Interviewer: The target is an addiction module toxin of the RelE/StbE family, from the Parcubacteria group: MRSVTYSSILKKDQARMARRGKDGEKLVGAVFILATKGILPIQYSAHKLRGEYAGHWECHLESDWLLIYMITSETVLVVRTGTHADLFE

The starting nanobody, numbered sequentially along its chain, is: QVQLVESGGGLVQPGGSLRLSCAASGFTSTFLTMGWYRQAPGKQRELVARFYILLPPDYADSVKGRFTISGDNAKNTVYLQMNSLKPEDTAVYYCNAGELVSPEIFISERYWGQGTQVTVSS

Structure prediction before any mutation:
Amino acid sequence: MRSVTYSSILKKDQARMARRGKDGEKLVGAVFILATKGILPIQYSAHKLRGEYAGHWECHLESDWLLIYMITSETVLVVRTGTHADLFE
Amino acid sequence: QVQLVESGGGLVQPGGSLRLSCAASGFTSTFLTMGWYRQAPGKQRELVARFYILLPPDYADSVKGRFTISGDNAKNTVYLQMNSLKPEDTAVYYCNAGELVSPEIFISERYWGQGTQVTVSS
């Protein structure tokens, strides 16, 4: 199982989504799959990002609830979570 | 079959401390979350604290700085350390756990304990 680390702002992102009533179970479920299997099921619509997020991946926990992460054979870095507006605007 | 057993509730004076425990048994796969909810008479059940296996814990604003959730993976047990207790913390405290059943289509199951009474009164 890959080691899991998270960015300094992830806790703030988690808190914001929790205040909006989002259940963190979907977030931790996706992270658990990444740590154990290295790839998400197709339903998450995972894809690589470009530009300032080059080297990062994005997936959908819900239609407008995103997870941004980096992954190697040894690690998962949980970078950001939030709506498209939260993360890109 | 999954069972959650709470313990550690009781009567305490304002400013006091209690430590709640929730022991889980019968899991056939991986739990992702364990947490504490509370319900006062005539009120809705509310989240108090939630422990995640791979992410930072989460707290209700009303308890932040006073309550600390922690886990003991060796015992499948989660603890809630409650300090600086106030009369408004009086409630039945319920343990809750989420188990990942199917990662392919993300199916999880939630389980509840029976509750333990916490009473803060002089």

Designer: Every structure and binding outcome here is a prediction from a modeled interface, not a measurement.

Interviewer: The first design combines Thr33Leu in CDR1 with Tyr52Trp in CDR2. Thr33 lies against the target's Glu25, and Tyr52 against its Gly24 and Val28. What happens?

Designer: The calculation strongly disfavors the pair and finds no reliable binding mode. Both side chains grow, so crowding is plausible, but neither can be singled out. The starting sequence remains the incumbent.

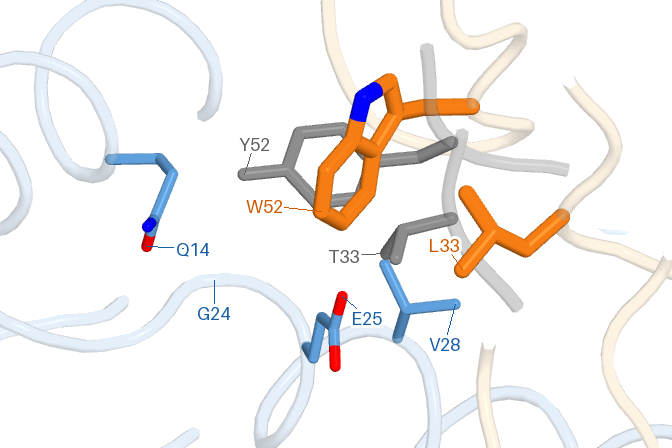
Tyr52Trp and Thr33Leu near target Gly24, Glu25 and Val28, with old side chains gray, new ones orange and target residues blue. Throughout, dashed lines are the polar contacts of just the one model drawn; only those that persist from model to model count as bonds in the text.

Interviewer: What about Tyr52Leu alone, at that same contact with Gly24 and Val28?

Designer: It ranks far lower, with no dependable placement on the target. Glycine leaves the target's surface open there, and a flat ring probably covers it in a way that branched leucine cannot.

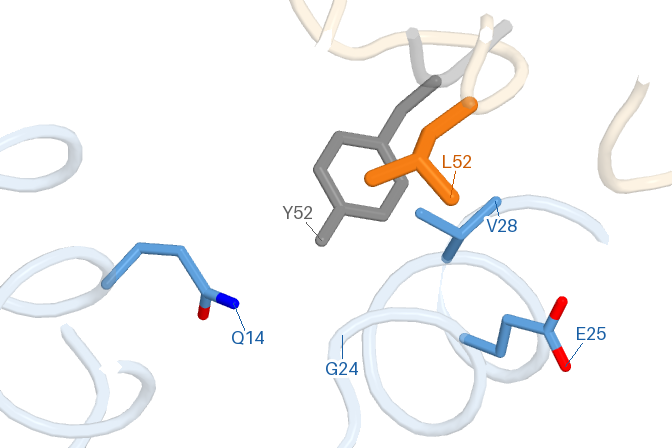
Tyr52Leu beside target Gly24, Glu25 and Val28.

Interviewer: Next come Leu32Asn in CDR1 and Pro103His in CDR3. The binder's Leu32 touches target Val28 and Phe32, while Pro103 meets target Ile33.

Designer: Predicted binding is sharply reduced, and the complex becomes uncertain. Both mutations put polar groups against greasy surfaces, and one also removes proline's restraint on the loop. Either could be responsible.

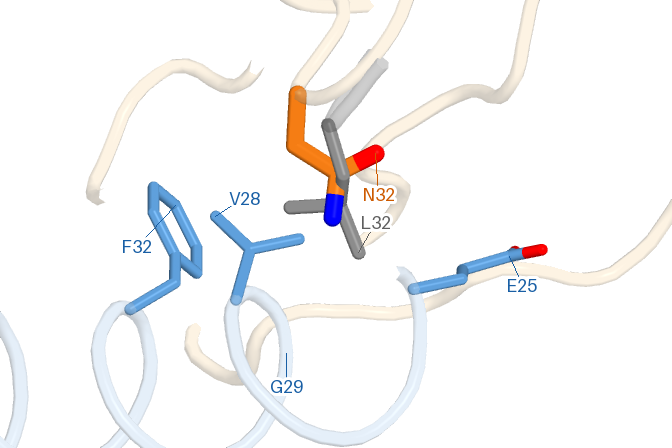
Leu32Asn, overlaid on the incumbent's pose, near target Val28 and Phe32.

Interviewer: Ile105 in CDR3 only grazes the target's Gln43. How does Ile105Trp fare?

Designer: Predicted binding is essentially unchanged, so the incumbent stays. Tryptophan rests against Gln43, and the binder's Thr33 gains a hydrogen bond to target Glu25. Extra contact at this apparently peripheral position seems to be worth little.

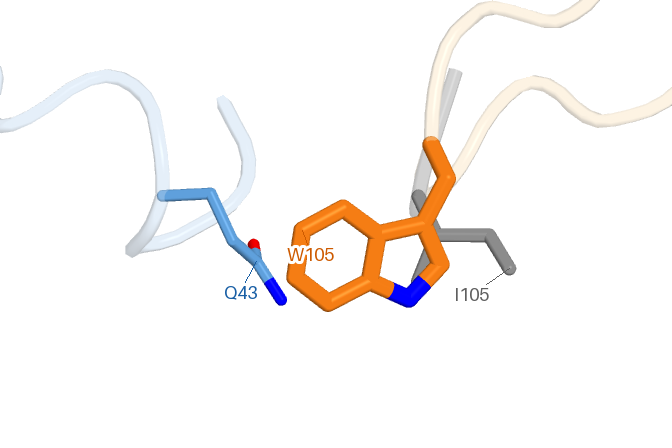
Ile105Trp beside target Gln43.

Interviewer: Now Leu54Gly with Ser108Lys. Leu54, in CDR2, nestles against the target's Val4, Val31 and Phe32, and Ser108, in CDR3, hydrogen-bonds to its Glu25.

Designer: This design underperforms badly in silico and has no trustworthy pose. Glycine presumably leaves a hydrophobic patch uncovered. Lysine might complement Glu25 in charge yet be too long for the space, though its effect is not isolated.

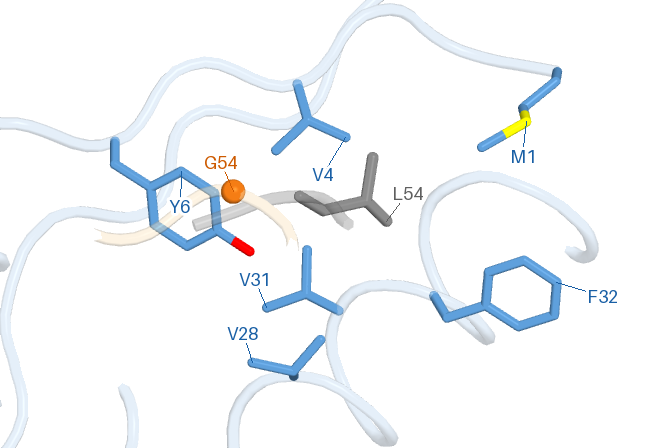
Leu54Gly near target Val4, Val31 and Phe32.

Interviewer: And Ser108Asn by itself, replacing the serine that bonds to Glu25?

Designer: It is predicted to be tolerated, without displacing the incumbent. Asparagine still touches Glu25 but makes no hydrogen bond to it, suggesting that this bond is dispensable when a compact polar residue fills the spot.

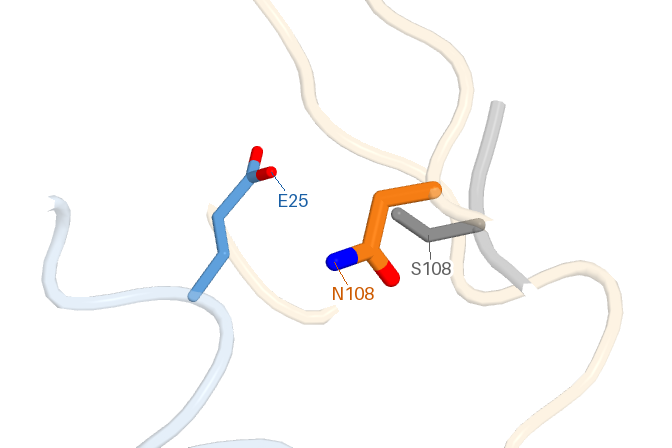
Ser108Asn beside target Glu25.

Interviewer: What does Leu54Arg do where leucine meets target Val4, Val31 and Phe32?

Designer: It is predicted to be very damaging, leaving no convincing complex. This time position 54 alone is responsible. Burying a charge among valines and a phenylalanine would cost arginine its water with no partner to compensate.

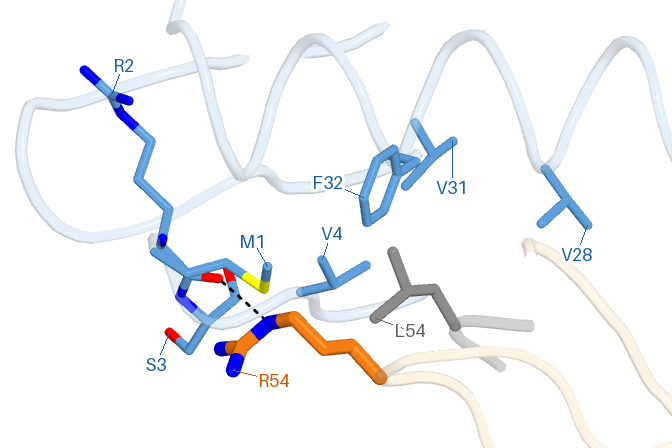
Leu54Arg near target Arg2, Val4, Val31 and Phe32.

Interviewer: Another design pairs Leu54Gly, at that hydrophobic patch, with Arg110Lys. Arg110, in CDR3, forms salt bridges with the target's Asp23 and Glu25.

Designer: It ranks far below the incumbent, and the binder's position is unresolved. Both designs containing Gly54 fall this way, which points toward lost hydrophobic packing. Whether lysine could stand in for Arg110 remains open.

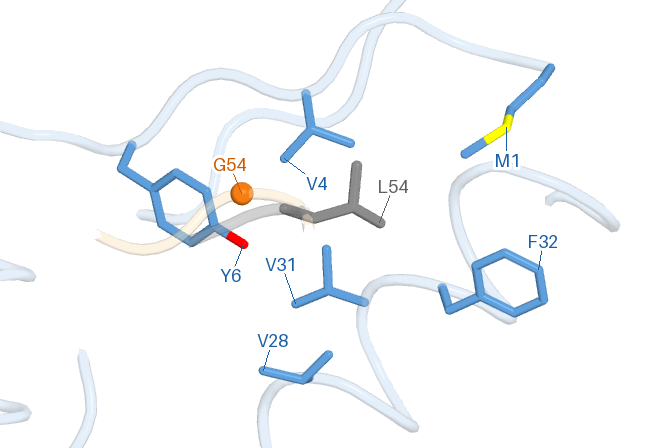
Leu54Gly with target Val4, Tyr6, Val31 and Phe32.

Interviewer: Leu32Ile swaps one isomer for another where the binder touches target Val28 and Phe32. What is the result?

Designer: Predicted binding is reduced. Isoleucine contacts Glu25 instead of those two, and the binder's Arg50 loses its salt bridge to target Asp23. Branching closer to the backbone probably keeps the side chain from reaching the hydrophobic pair, so shape matters as well as greasiness.

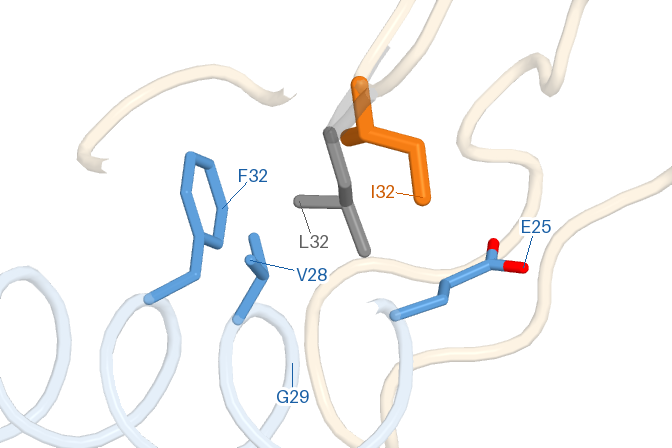
Leu32Ile near target Glu25, Val28 and Phe32.

Interviewer: Arg50Leu changes the CDR2 residue that makes that salt bridge with Asp23. How does it rank?

Designer: About level with the incumbent, which is retained. Leucine has no lasting contact with the target, while the binder's Thr33 picks up a hydrogen bond to Glu25. The bridge appears expendable, perhaps because water competes for these charges.

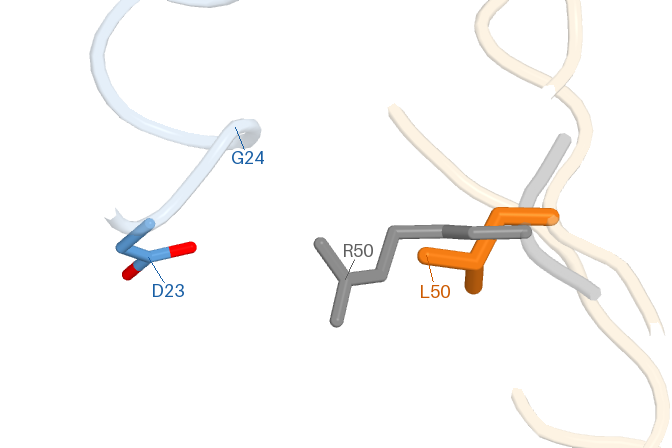
Arg50Leu near target Asp23 and Gly24.

Interviewer: Then Arg50Ile with Leu100Ile? Arg50 pairs with Asp23, and Leu100, in CDR3, leans on the target's Phe32.

Designer: The calculation is indifferent, and neither mutation is kept. Neither isoleucine holds a persistent contact with the target. That again suggests Arg50 is optional, and Leu100 seems a minor partner for Phe32.

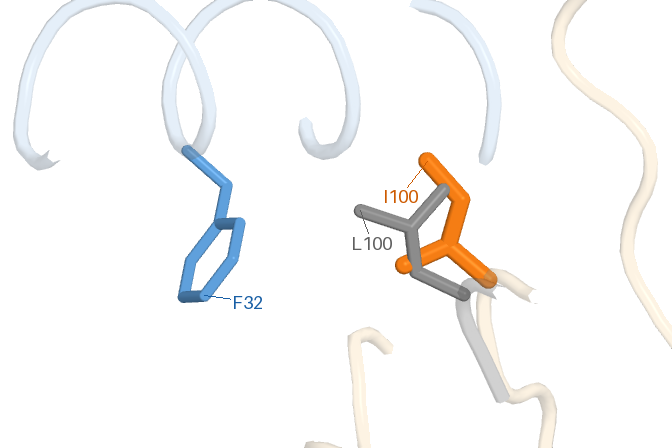
Leu100Ile beside target Phe32.

Interviewer: Next are Leu54Phe and Asp58Thr, both in CDR2. Leu54 sits on target Val4, Val31 and Phe32, and Asp58 just brushes target Ala18.

Designer: This design outperforms the starting sequence in silico and becomes the incumbent. Phe54 keeps leucine's partners and reaches target Met1 and Ala35, while Thr58 settles against target Gln14. The binder's Leu55 also gains contact with Val78, and its Pro56 with Gln14. The larger ring plausibly fills the hydrophobic patch more completely, but the credit belongs to the pair.

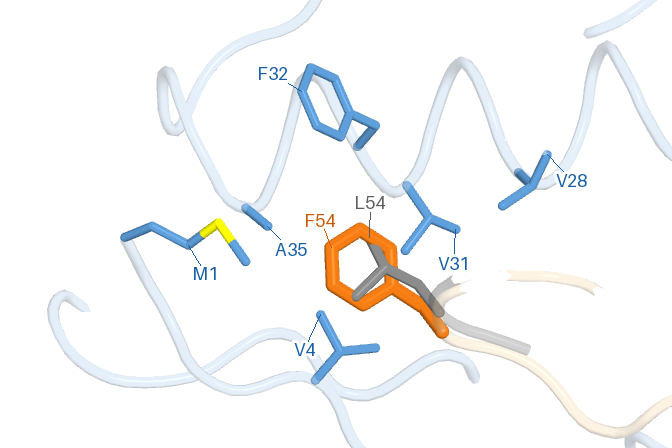
Leu54Phe among target Met1, Val4, Val31, Phe32 and Ala35.

Interviewer: With Phe54 and Thr58 carried forward, Ile105 has no regular contact with the target. What does Ile105Gly do?

Designer: It leaves predicted binding about the same and is not adopted. Glycine lightly touches target Gly29, Ile33 and Tyr44. The binder's Glu104 gains a backbone hydrogen bond to Tyr44, and its Ile107 and Glu109 meet Glu25 as Phe106 leaves it. The loop seems able to rearrange without net gain.

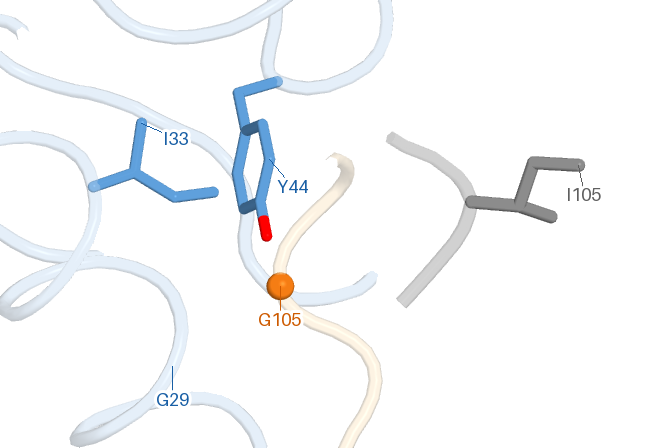
Ile105Gly near target Gly29, Ile33 and Tyr44, with the old binder overlaid on the new pose.

Interviewer: How about Phe54His with Gly98Trp? Phe54 covers the patch from target Met1 to Ala35, and Gly98, in CDR3, is only just in reach of target Glu25.

Designer: They are heavily disfavored by the calculation, and no credible pose emerges. Histidine brings polarity to a greasy surface, while tryptophan may overfill the space beside Glu25. Their effects cannot be separated.

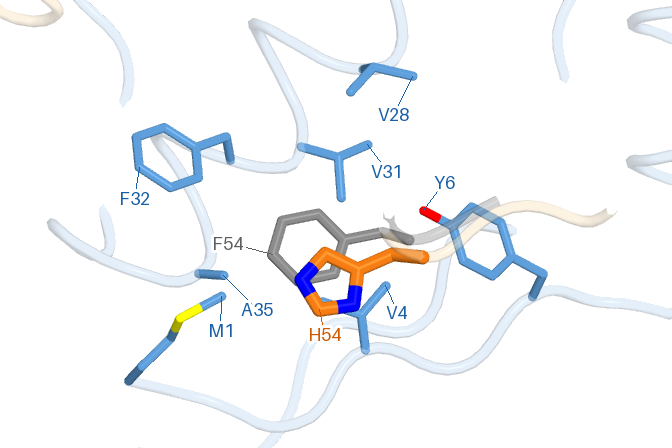
Phe54His among target Met1, Val4, Val31, Phe32 and Ala35.

Interviewer: Tyr52Trp now appears alone. The tyrosine still lies over target Gly24 and Val28.

Designer: It ranks much lower. Tryptophan keeps those contacts and adds Glu25, but the binder shifts. New hydrogen bonds form to target Gln43 and Tyr44, and Leu55 trades target Val78 for Gln14. Meanwhile, binder Thr30 leaves target Phe32, and Pro56 loses its backbone hydrogen bond to Gln14. With leucine also disfavored, the site seems to need a ring of about tyrosine's size.

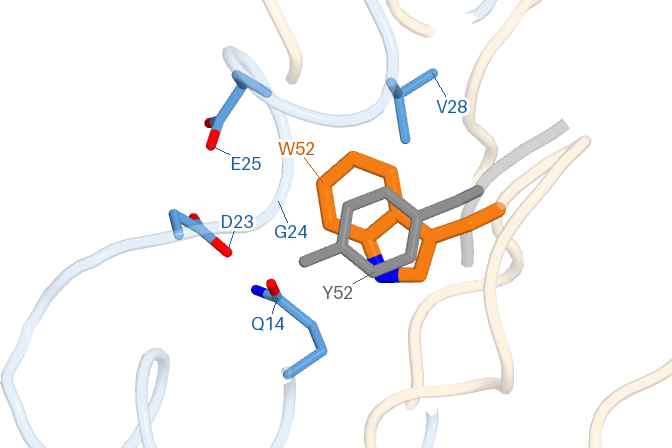
Tyr52Trp near target Gly24, Glu25 and Val28.

Interviewer: What of Thr33Ile with Ser108Pro? The binder's Thr33 skims target Glu25 and Val28, and Ser108 touches and hydrogen-bonds to Glu25.

Designer: Predicted binding drops steeply, with no well-defined complex. Both mutations remove hydroxyls near an acidic side chain, and proline may distort CDR3. Since Asn108 is tolerated, losing serine's hydrogen bond is unlikely to be the whole explanation.

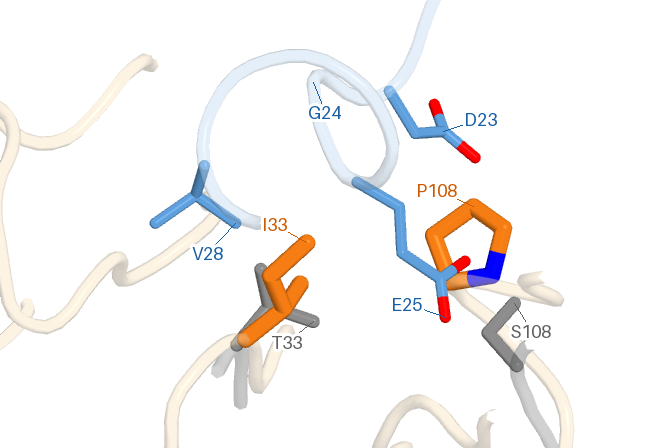
Thr33Ile and Ser108Pro, overlaid on the incumbent's pose, near target Glu25 and Val28.

Interviewer: Pro56, in CDR2, rests on the target's Tyr6, Lys11 and Gln14, with a backbone hydrogen bond to Gln14. And Pro56Met?

Designer: It is predicted to be highly damaging. Methionine retains Lys11 and the hydrogen bond but loses the packing against Tyr6 and Gln14. Nearby, Phe54 gains target Val28, and Leu55 moves from Val78 to Gln14. Proline's compact, rigid ring probably both fits the surface and holds the loop in shape.

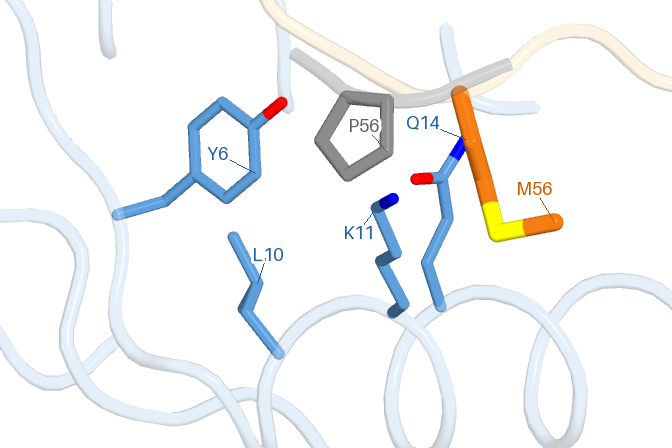
Pro56Met near target Tyr6, Leu10, Lys11 and Gln14.

Interviewer: Now Leu100Glu with Phe106Tyr in CDR3. Leu100 touches target Phe32, and Phe106 lies along target Glu25 and Gly29.

Designer: The pair is predicted to be tolerated, and the incumbent stands. Glu100 still touches Phe32, Tyr106 has no consistent contact, and the binder's Thr30 loses Phe32. These positions may be exposed enough to accept polar groups, although opposing effects could cancel.

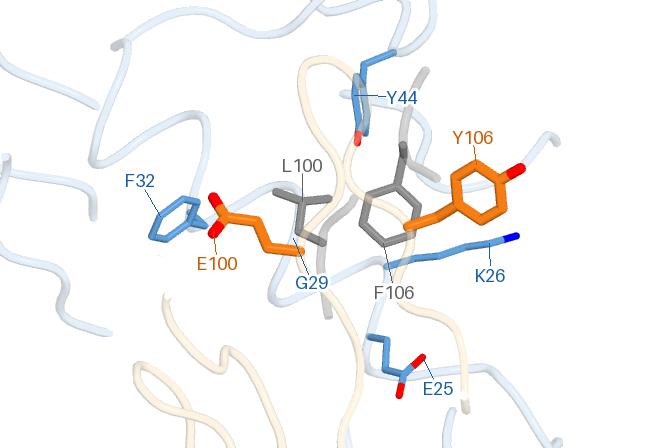
Phe106Tyr and Leu100Glu near target Glu25, Gly29 and Phe32.

Interviewer: What does Gly98Ala do, given glycine's faint contact with target Glu25?

Designer: It is favored by the calculation and becomes the incumbent. Alanine sits against Glu25, and the binder's Glu104 gains a backbone hydrogen bond to target Gln43, although Leu100 loses Phe32. A methyl group probably fills a small gap and steadies the base of CDR3, where tryptophan may be too large.

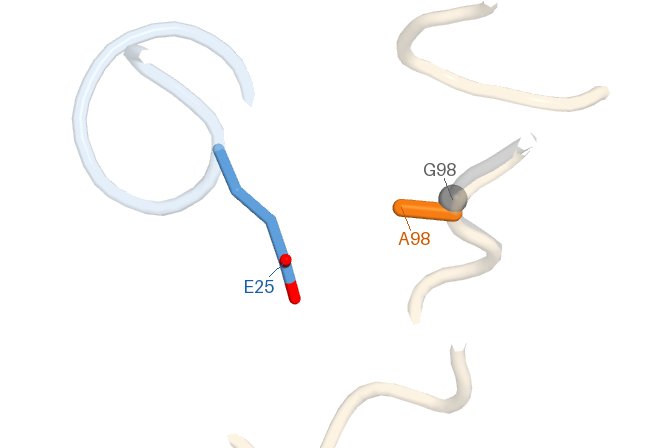
Gly98Ala beside target Glu25.

Interviewer: Which design ranks highest overall?

Designer: The one carrying Leu54Phe, Asp58Thr and Gly98Ala. It ranks far above the start, with moderate confidence in its predicted interface. Its sequence is: QVQLVESGGGLVQPGGSLRLSCAASGFTSTFLTMGWYRQAPGKQRELVARFYIFLPPTYADSVKGRFTISGDNAKNTVYLQMNSLKPEDTAVYYCNAAELVSPEIFISERYWGQGTQVTVSS

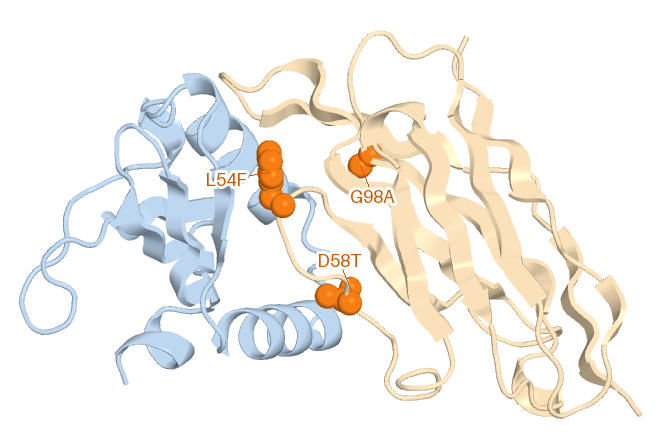
The final complex, with the target pale blue, the binder pale orange and side chains that differ from the start as orange spheres.

Interviewer: So what does this target want from a binder?

Designer: The predictions favor closely fitted hydrophobic packing, largely from CDR2. Binder position 54 suits a large nonpolar side chain against target Met1, Val4, Val31, Phe32 and Ala35, with phenylalanine, accompanied by Thr58, ranking best. Tyr52 covers target Gly24 and Val28, Pro56 fits against Tyr6, Lys11 and Gln14, and the binder's Leu32 reaches Val28 and Phe32. Leu55 adds packing on target Leu27, Val28 and Val78, though it is never varied.

Around target Glu25, the predictions favor a small alanine at binder position 98 and accept serine or asparagine at 108. Arg110 keeps its salt bridges to Asp23 and Glu25, and Pro103 its contact with target Ile33, but neither is tested alone. Binder positions 50, 100, 105 and 106 appear more forgiving.

The calculation argues against charge at 54, leucine or tryptophan at 52, isoleucine at 32 and methionine at 56. Glycine or histidine at 54 and larger nonpolar residues at 33 are also suspect, though seen only in pairs. An added contact is no guarantee of better predicted binding, especially when it disturbs the fit of CDR2.